Refining a nanobody against a YceI-like protein

A proline, with its rigid, nonpolar ring, sits in a loop beside the strands that form this binding site. The target is a YceI-like domain-containing protein from Chitinophaga, and the binder is a 121-residue nanobody. All structures and binding effects described here are computed, not measured.

Target: MRTLTFILTIFCLLAFKAPAPRGVKWVVLNNILVRVSGSTNVNKFSCEIKNYPYRDTLICYQNNGSEIVRLSGKLEMAVFDFDCLDKMMTHDLRETLKANQHPSLRIALLSLQKYPAQNGAPEQLCGNVAIELAGVTKEMSLYLTTTTDDQKMIHMAGSKNIRFSDFGLVPPRKFGGMIRAKDDLVVSFQFNFKVID

Starting nanobody: QVQLQESGGGLVQAGGSLRLSCAASGRIFEILLSGWYRQAPGKERELVATIWMNGTTTYADSVRGRFTIARDNAKNTVYLQMNSLNPEDTAVYYCNAYLPDEDSDPIPSYWGQGTQVTVSS

Co-folded model of the target and the binder:
């Protein structure tokens, strides 16, 4: 009788502890797109990373009574993986981004206004991201176009206007300044995730 | 101003095929997500298929294996190839696309005016 009462008391005390925050896991899938598009005084250019060969996981947390989702984890890509479809342009991008000194592009999805709906219809979710490029980290808000499907897949894409100067970078110039890149860039991206419980 | 124009609808016998097109015109930087929806008489509009900027596709269960969505980036056009049509596929089909314009935050979506598909038994 005393031994059962003691065991029950121990279980009751353990049951009253606040549970640790539970995270939903999002595994990053291989087929991505990160595209940087810009212009010079004479042409336009576009540079892409198309594969994410790492098995990274984001962990989503949601506090009781809040719709806001916090996320942890980073997406890390090599700046050397950018392909501009032209060797000279690809080389110039790597130099402009200081790829030898800062070889990594890092993206952290910090928060979403809510967890993506499970019905598969497209929706726009406001999110906060941190982008680290050329040793400079910038936090920004943007709307993310998202869908979910019946195979526990999340598809997410966004587009944001940035500037070389936002990251302390100087737009490239060639041939004594006859060809000059504009400071304005458009970053477009798509990531795909598999939800693991 | 961005506009979407659907074409390729019409009357077809059951078991037949149609190909729908959705051409986007105007100032277009990037199509992040495009898709086809349909609305049958007396029903709500439903998602049929989507295609993402990297070519990833999704399909409603009712059309999987019969319909194929594709995109031609050079023409800013999205296609829906519809095979093995049955009378339950009769609906107005609408194209939708999410694409940035000049000061888009949030990114706007655009709709076409719709194209009728009628499948006779």
């Amino acid at each position: 009788m005393r031994t059962l009462t003691f065991i029950l008391t121990i279980f009751c005390l353990l049951a009253f502890k606040a549970p640790a925050p539970r995270g939903v896991k999002w595994v990053v899938l291989n087929n991505i797109l990160v595209r940087v598009s810009g212009s010079t005084n004479v042409n336009k250019f576009s540079c892409e990373i198309k594969n994410y060969p790492y098995r990274d996981t984001l962990i989503c947390y949601q506090n009781n009574g809040s719709e806001i989702v916090r996320l942890s984890g980073k997406l890390e890509m090599a700046v050397f993986d950018f392909d501009c479809l032209d060797k000279m342009m690809t080389h110039d991008l790597r130099e402009t981004l200081k790829a030898n000194q800062h070889p990594s592009l890092r993206i952290a999805l910090l928060s979403l206004q809510k967890y993506p709906a499970q019905n598969g219809a497209p929706e726009q979710l406001c999110g906060n991201v941190a982008i680290e490029l050329a040793g400079v980290t910038k936090e920004m808000s943007l709307y993310l176009t998202t869908t979910t499907d019946d195979q526990k897949m999340i598809h997410m894409a966004g587009s944001k206007n940035i500037r070389f100067s936002d990251f302390g970078l100087v737009p490239p110039r060639k041939f004594g300044g006859m060809i000059r890149a504009k400071d304005d860039l458009v970053v477009s991206f798509q990531f795909n995730f598999k939800v693991i419980d | 101003q961005v506009q979407l124009q659907e074409s390729g609808g019409g009357l077809v016998q059951a078991g037949g095929s149609l190909r729908l097109s959705c051409a986007a015109s105007g100032r277009i930087f990037e199509i992040l997500l495009s898709g086809w929806y349909r609305q049958a008489p007396g029903k709500e509009r439903e998602l049929v298929a989507t295609i993402w900027m990297n070519g990833t596709t999704t399909y409603a269960d009712s059309v999987r294996g019969r319909f194929t969505i594709a995109r031609d980036n050079a023409k800013n056009t999205v296609y829906l190839q519809m095979n093995s049509l049955n009378p339950e596929d009769t609906a107005v089909y609408y194209c939708n696309a999410y694409l940035p314009d000049e000061d888009s935050d949030p990114i706007p979506s655009y709709w076409g005016q719709g194209t009728q598909v009628t499948v006779s038994s």

Numbering is sequential along each chain, not an antibody scheme. Each round makes replacements in the template, the best design so far, and is compared with it.

Round 1 replaces Y with N at position 98 in CDR3, and predicted affinity increases. The tyrosine lay against target P122, Q124 and T145, whereas asparagine only grazes the last two. Binder R64 gains a salt bridge to target D150. The ring may have crowded this spot, though the contacts do not settle the cause. This becomes the template.

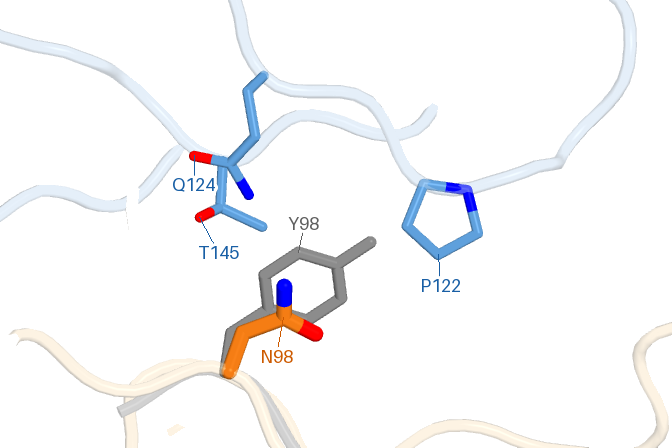
Y to N at position 98 near target P122, Q124 and T145, with the old side chain gray, the new one orange and target residues blue. These views use one predicted model apiece and draw its polar contacts as dashes; the text follows the consensus of the predictions, so the two can differ.

Round 2 combines M to I at position 53 and T to I at 56, both in CDR2, with S to N at 109 in CDR3. The variant outperforms the template in silico. Binder I53 keeps methionine's contacts with target L33 and Q190 but loses S188. Position 56 trades a hydrogen bond to target N31 for packing against H155 and N192, while binder N109 brushes target Q124. Binder N98 now hydrogen-bonds to target T145. All three replacements carry forward, their separate contributions unknown.

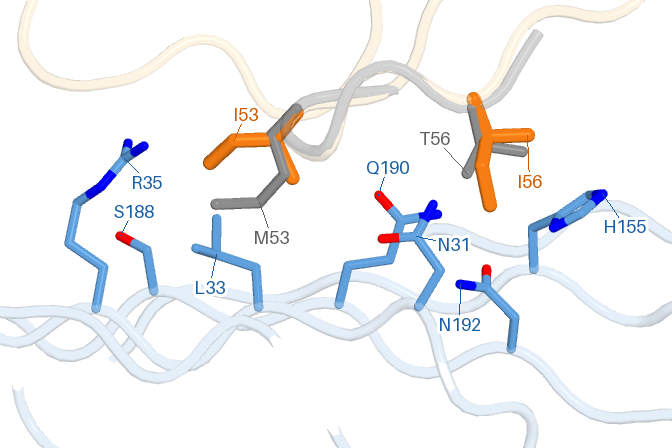
M to I at 53 and T to I at 56, near target N31, L33, H155, Q190 and N192.

Round 3 makes two CDR1 replacements, F to I at position 29 and L to G at 32. Predicted affinity decreases sharply. Neither residue at 29 has a steady contact here, but glycine gives up leucine's packing against target A157 and G158, and the binder shifts. Those small target residues plausibly need a substantial side chain to cover them. The template stays.

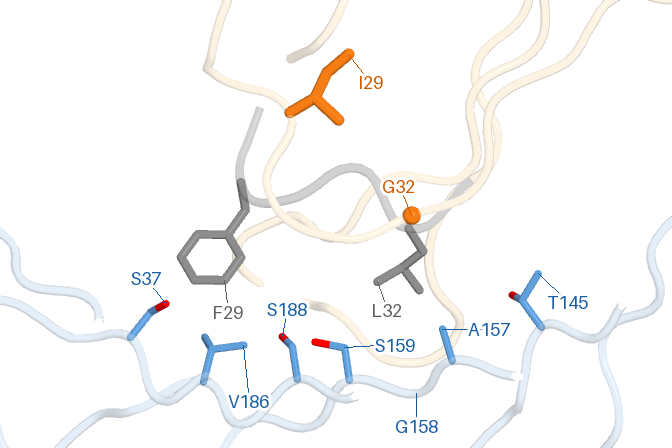
L to G at 32 and F to I at 29, near target S37, A157, G158 and V186.

Round 4 pairs L to V at position 33 in CDR1 with P to V at 100 in CDR3, giving a better predicted binder. Binder V33 retains target P122 but lets go of T145, and position 100 loosens its contact with target S159. Binder L47 now meets target G120 and A121, and binder T50 meets P122, suggesting that the loop nestles closer. Both replacements enter the template.

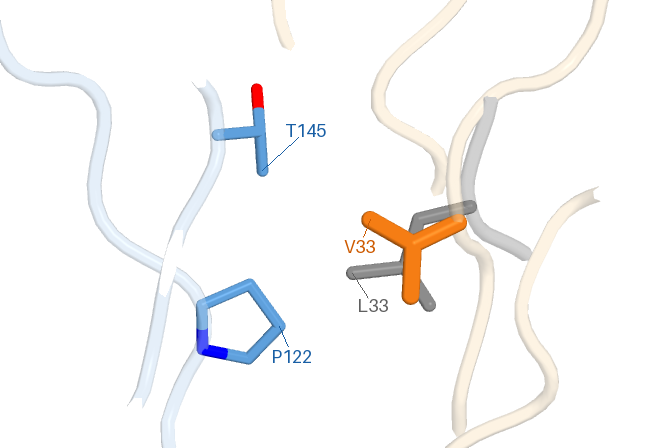
L to V at 33, beside target P122 and T145.

Round 5 tries V to F at position 33, T to Q at 58 in CDR2 and N to Q at 109. The variant underperforms badly in silico and is dropped. Phenylalanine reaches target T145 as well as P122, but binder L47 loses the loop, perhaps pushed away by the ring. Position 58 remains peripheral, and 109 loses its light touch on target Q124.

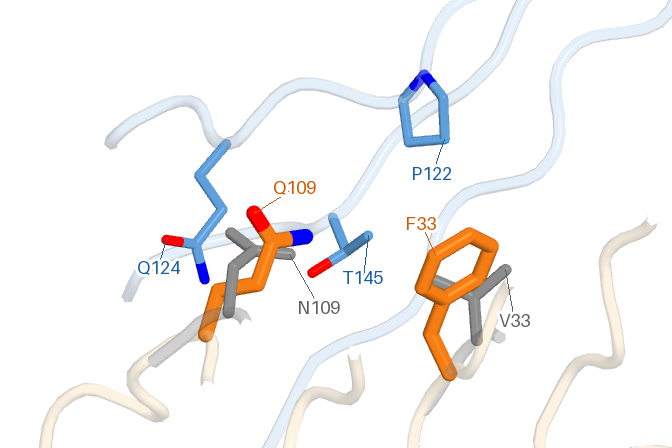
V to F at 33 and N to Q at 109, near target P122, Q124 and T145.

Round 6 introduces I to V at position 53, N to M at 54 and N to G at 109. Together they are expected to reduce affinity and are not kept. The shorter valine loses target Q190, and glycine loses Q124. Methionine swaps asparagine's hydrogen bond to the target N31 backbone for packing along N31, I32 and L33. Binder N98 also loses its bond to target T145, so no single cause stands out.

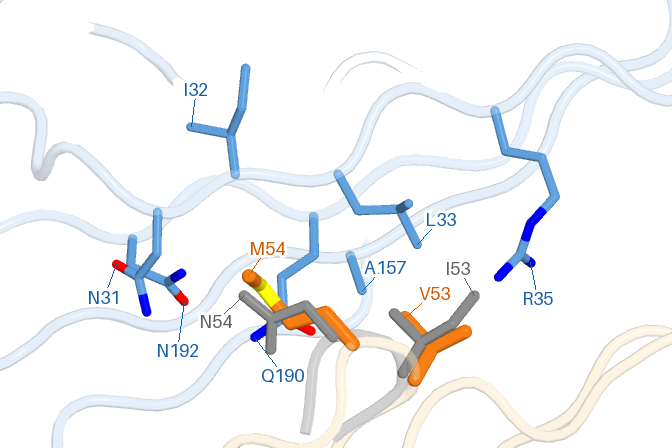
N to M at 54 and I to V at 53, near target N31, I32, L33 and Q190.

Round 7 replaces D with G at position 103 in CDR3, leaving predicted affinity essentially unchanged. The aspartate's hydrogen bond to target N161 disappears and seems dispensable, as bonds that compete with water often are. The template keeps D103.

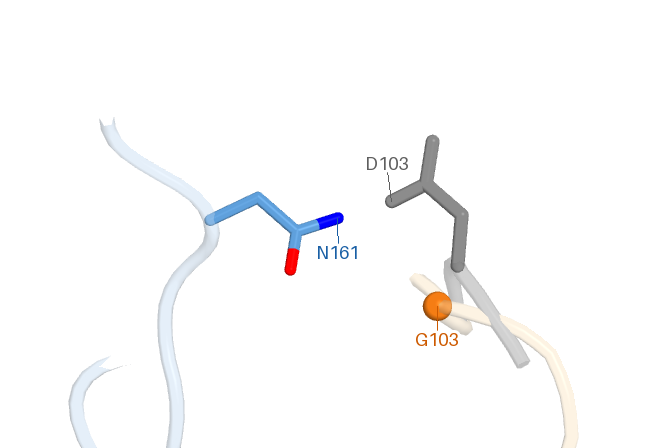
D to G at 103, beside target N161.

Round 8 brings V to S at position 33, Y to D at 59 in CDR2 and N to S at 98. The result is a much poorer predicted binder and is discarded. Binder S98 hydrogen-bonds to target Q124 as well as T145, but S33 and T50 no longer pack against target P122. Serine may be too small and polar for that ring. Position 59 still skims target D150, now with a like charge.

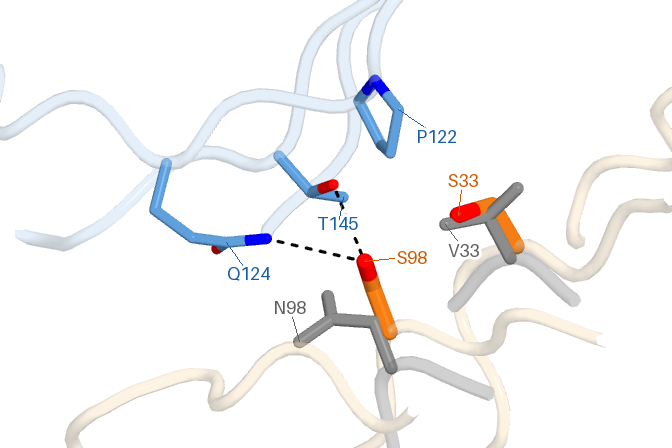
N to S at 98 and V to S at 33, near target P122, Q124 and T145.

Round 9 tests V to Y at position 33 alone, and predicted affinity decreases steeply. Like phenylalanine, tyrosine touches target P122 and T145 while binder L47 loses target G120 and A121. Bulk here apparently disturbs the neighboring fit, so valine stays.

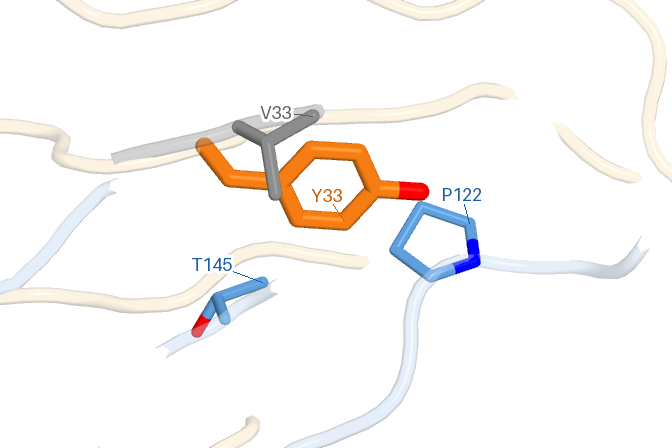
V to Y at 33, beside target P122 and T145.

Round 10 combines E to Q at position 30 in CDR1, N to D at 98 and P to D at 106 in CDR3. These are expected to reduce affinity greatly and are rejected. Neutral glutamine turns the salt bridge with target R35 into a hydrogen bond. Binder D98 keeps its bond to target T145 without the packing, and D106 largely abandons the ring of target Y143. Any of these losses could matter.

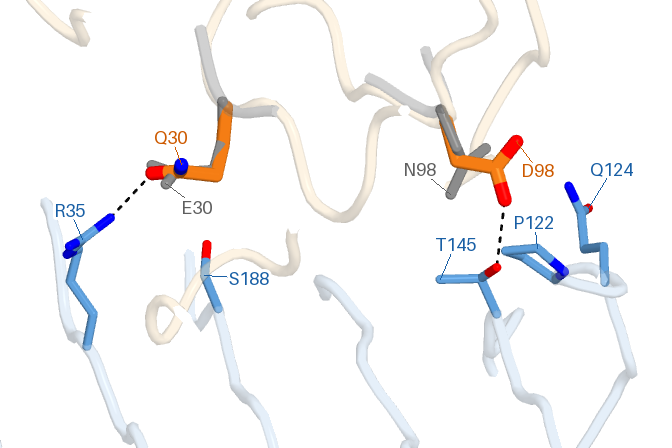
N to D at 98 and E to Q at 30, near target R35, T145 and S188.

Round 11 makes N to L at position 54, D to L at 101 in CDR3 and N to S at 109. The variant matches the template in silico without displacing it. Like methionine earlier, leucine at 54 exchanges the bond to target N31 for packing along N31, I32 and L33, so that bond appears replaceable. Position 101 has no steady contact either way, and 109 still brushes target Q124.

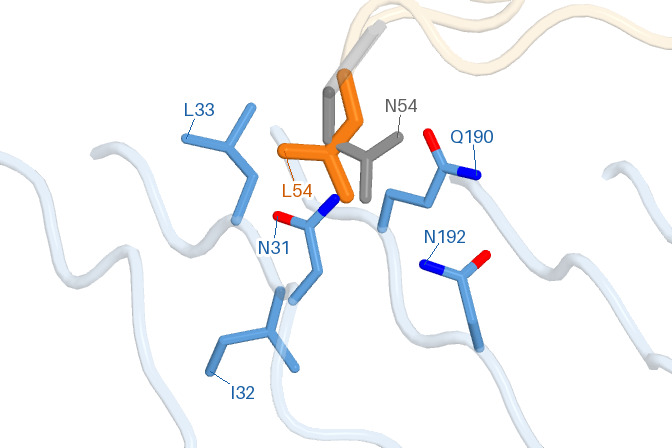
N to L at 54, near target N31, I32, L33 and Q190.

Round 12 replaces I with F at position 107 in CDR3, and predicted affinity holds steady. The backbone hydrogen bond to target Q124 and packing on S159 persist. The ring adds target Y143, while binder L32 loses target A157, possibly canceling the gain. The template retains I107.

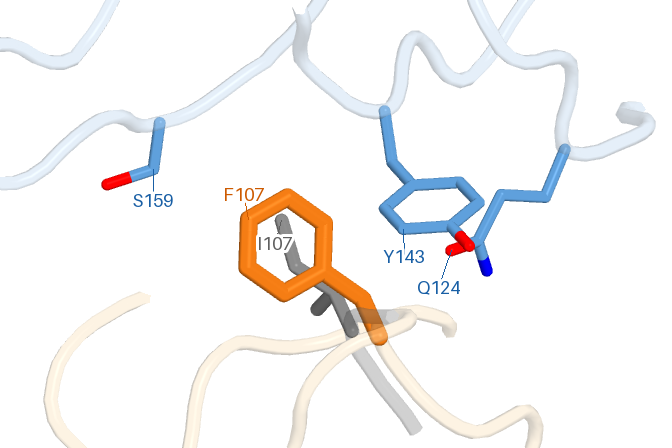
I to F at 107, near target Q124, Y143 and S159.

Round 13 returns V to L at position 33, yielding a poorer predicted binder. Leucine regains target T145, but binder L47 again loses target G120 and A121. One extra carbon seems enough to spoil the fit, which supports a role for V33 in round 4. Valine remains.

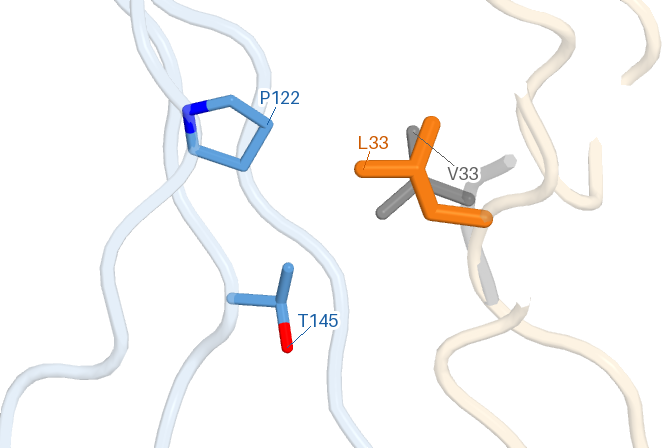
V to L at 33, beside target P122 and T145.

Round 14 pairs W to L at position 52 in CDR2 with P to W at 106. The variant underperforms severely in silico and is set aside. It cannot be placed reliably on the target, so its contacts are unknown. Binder W52 had spanned target P122, T145, T146, T147, H155, A157 and Q190, a surface leucine probably cannot cover. Tryptophan at 106 might also fit poorly against target Y143.

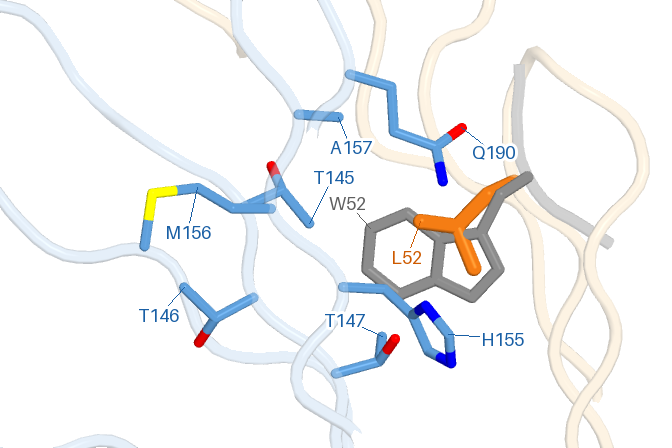
W to L at 52, near target T145, T147, H155, A157 and Q190.

Round 15 combines L to G at position 32, T to I at 50 in CDR2 and N to Y at 98. Predicted affinity decreases drastically, and the template stands. Again no dependable binding arrangement emerges. The original residues contacted target A157 and G158, P122, and T145, respectively, and disturbing all three patches may be too much.

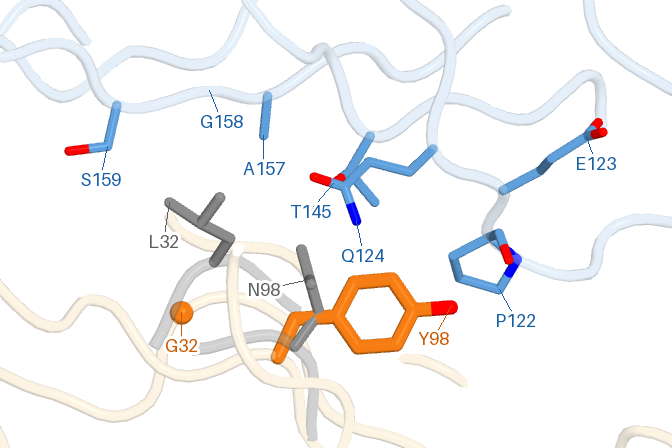
N to Y at 98 and L to G at 32, laid onto the template's pose near target P122, T145, A157 and G158.

Round 16 replaces Y with T at position 59, with no appreciable change in predicted affinity. Only a glancing contact with target D150 is lost, suggesting that this position contributes little. The template is unchanged.

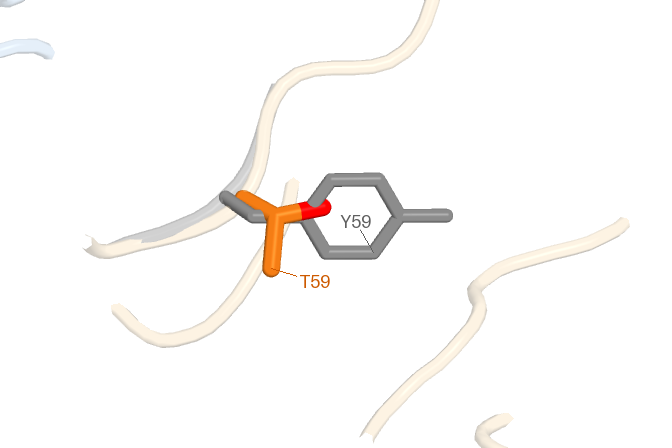
Y to T at 59, with no target residue close enough to draw.

Round 17 makes L to I at position 32 and I to N at 107. The variant performs on par with the template in silico and is not adopted. Binder I32 covers target A157 and G158 as leucine did. Binder N107 keeps the backbone bond to target Q124 and hydrogen-bonds to S159 instead of packing against it.

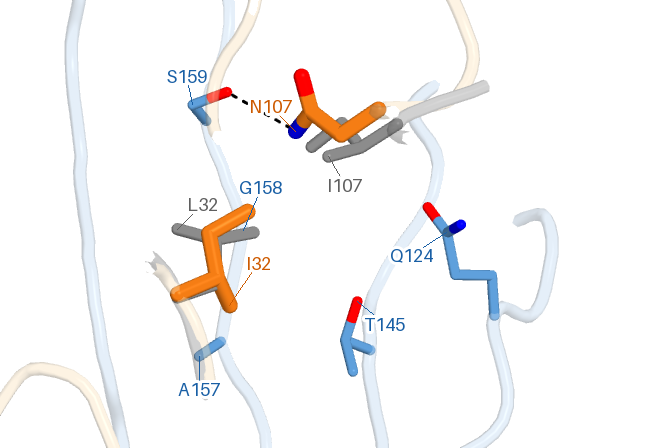
L to I at 32 and I to N at 107, near target Q124, A157, G158 and S159.

The overall best is the round 4 design, a far better predicted binder than the start, with a confidently modelled interface. It carries V33, I53, I56, N98, V100 and N109.

Final nanobody: QVQLQESGGGLVQAGGSLRLSCAASGRIFEILVSGWYRQAPGKERELVATIWINGITTYADSVRGRFTIARDNAKNTVYLQMNSLNPEDTAVYYCNANLVDEDSDPIPNYWGQGTQVTVSS

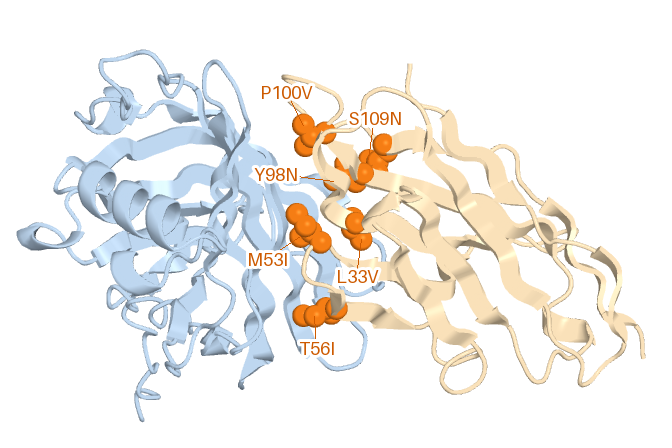
The final complex, with the target pale blue, the binder pale orange and side chains that differ from the start as orange spheres.

The predictions favor a broad aromatic at binder position 52 across the target's strands, and leucine or isoleucine at 32 over target A157 and G158. At 33 they favor compact valine against target P122, leaving binder L47 and T50 in reach of that loop. At 98, beside target T145, asparagine is preferred to tyrosine. The best design also uses binder I53 and I56 for packing, E30 and R64 to pair with target R35 and D150, and P106 against target Y143, though none was tested alone.

Binder positions 54, 59, 101, 103 and 107 appear more tolerant. The clearest thing to avoid is extra bulk at 33. Evidence from combined replacements also argues against glycine at 32, serine at 33, shrinking W52, and removing the charge at 30 while adding acids at 98 and 106.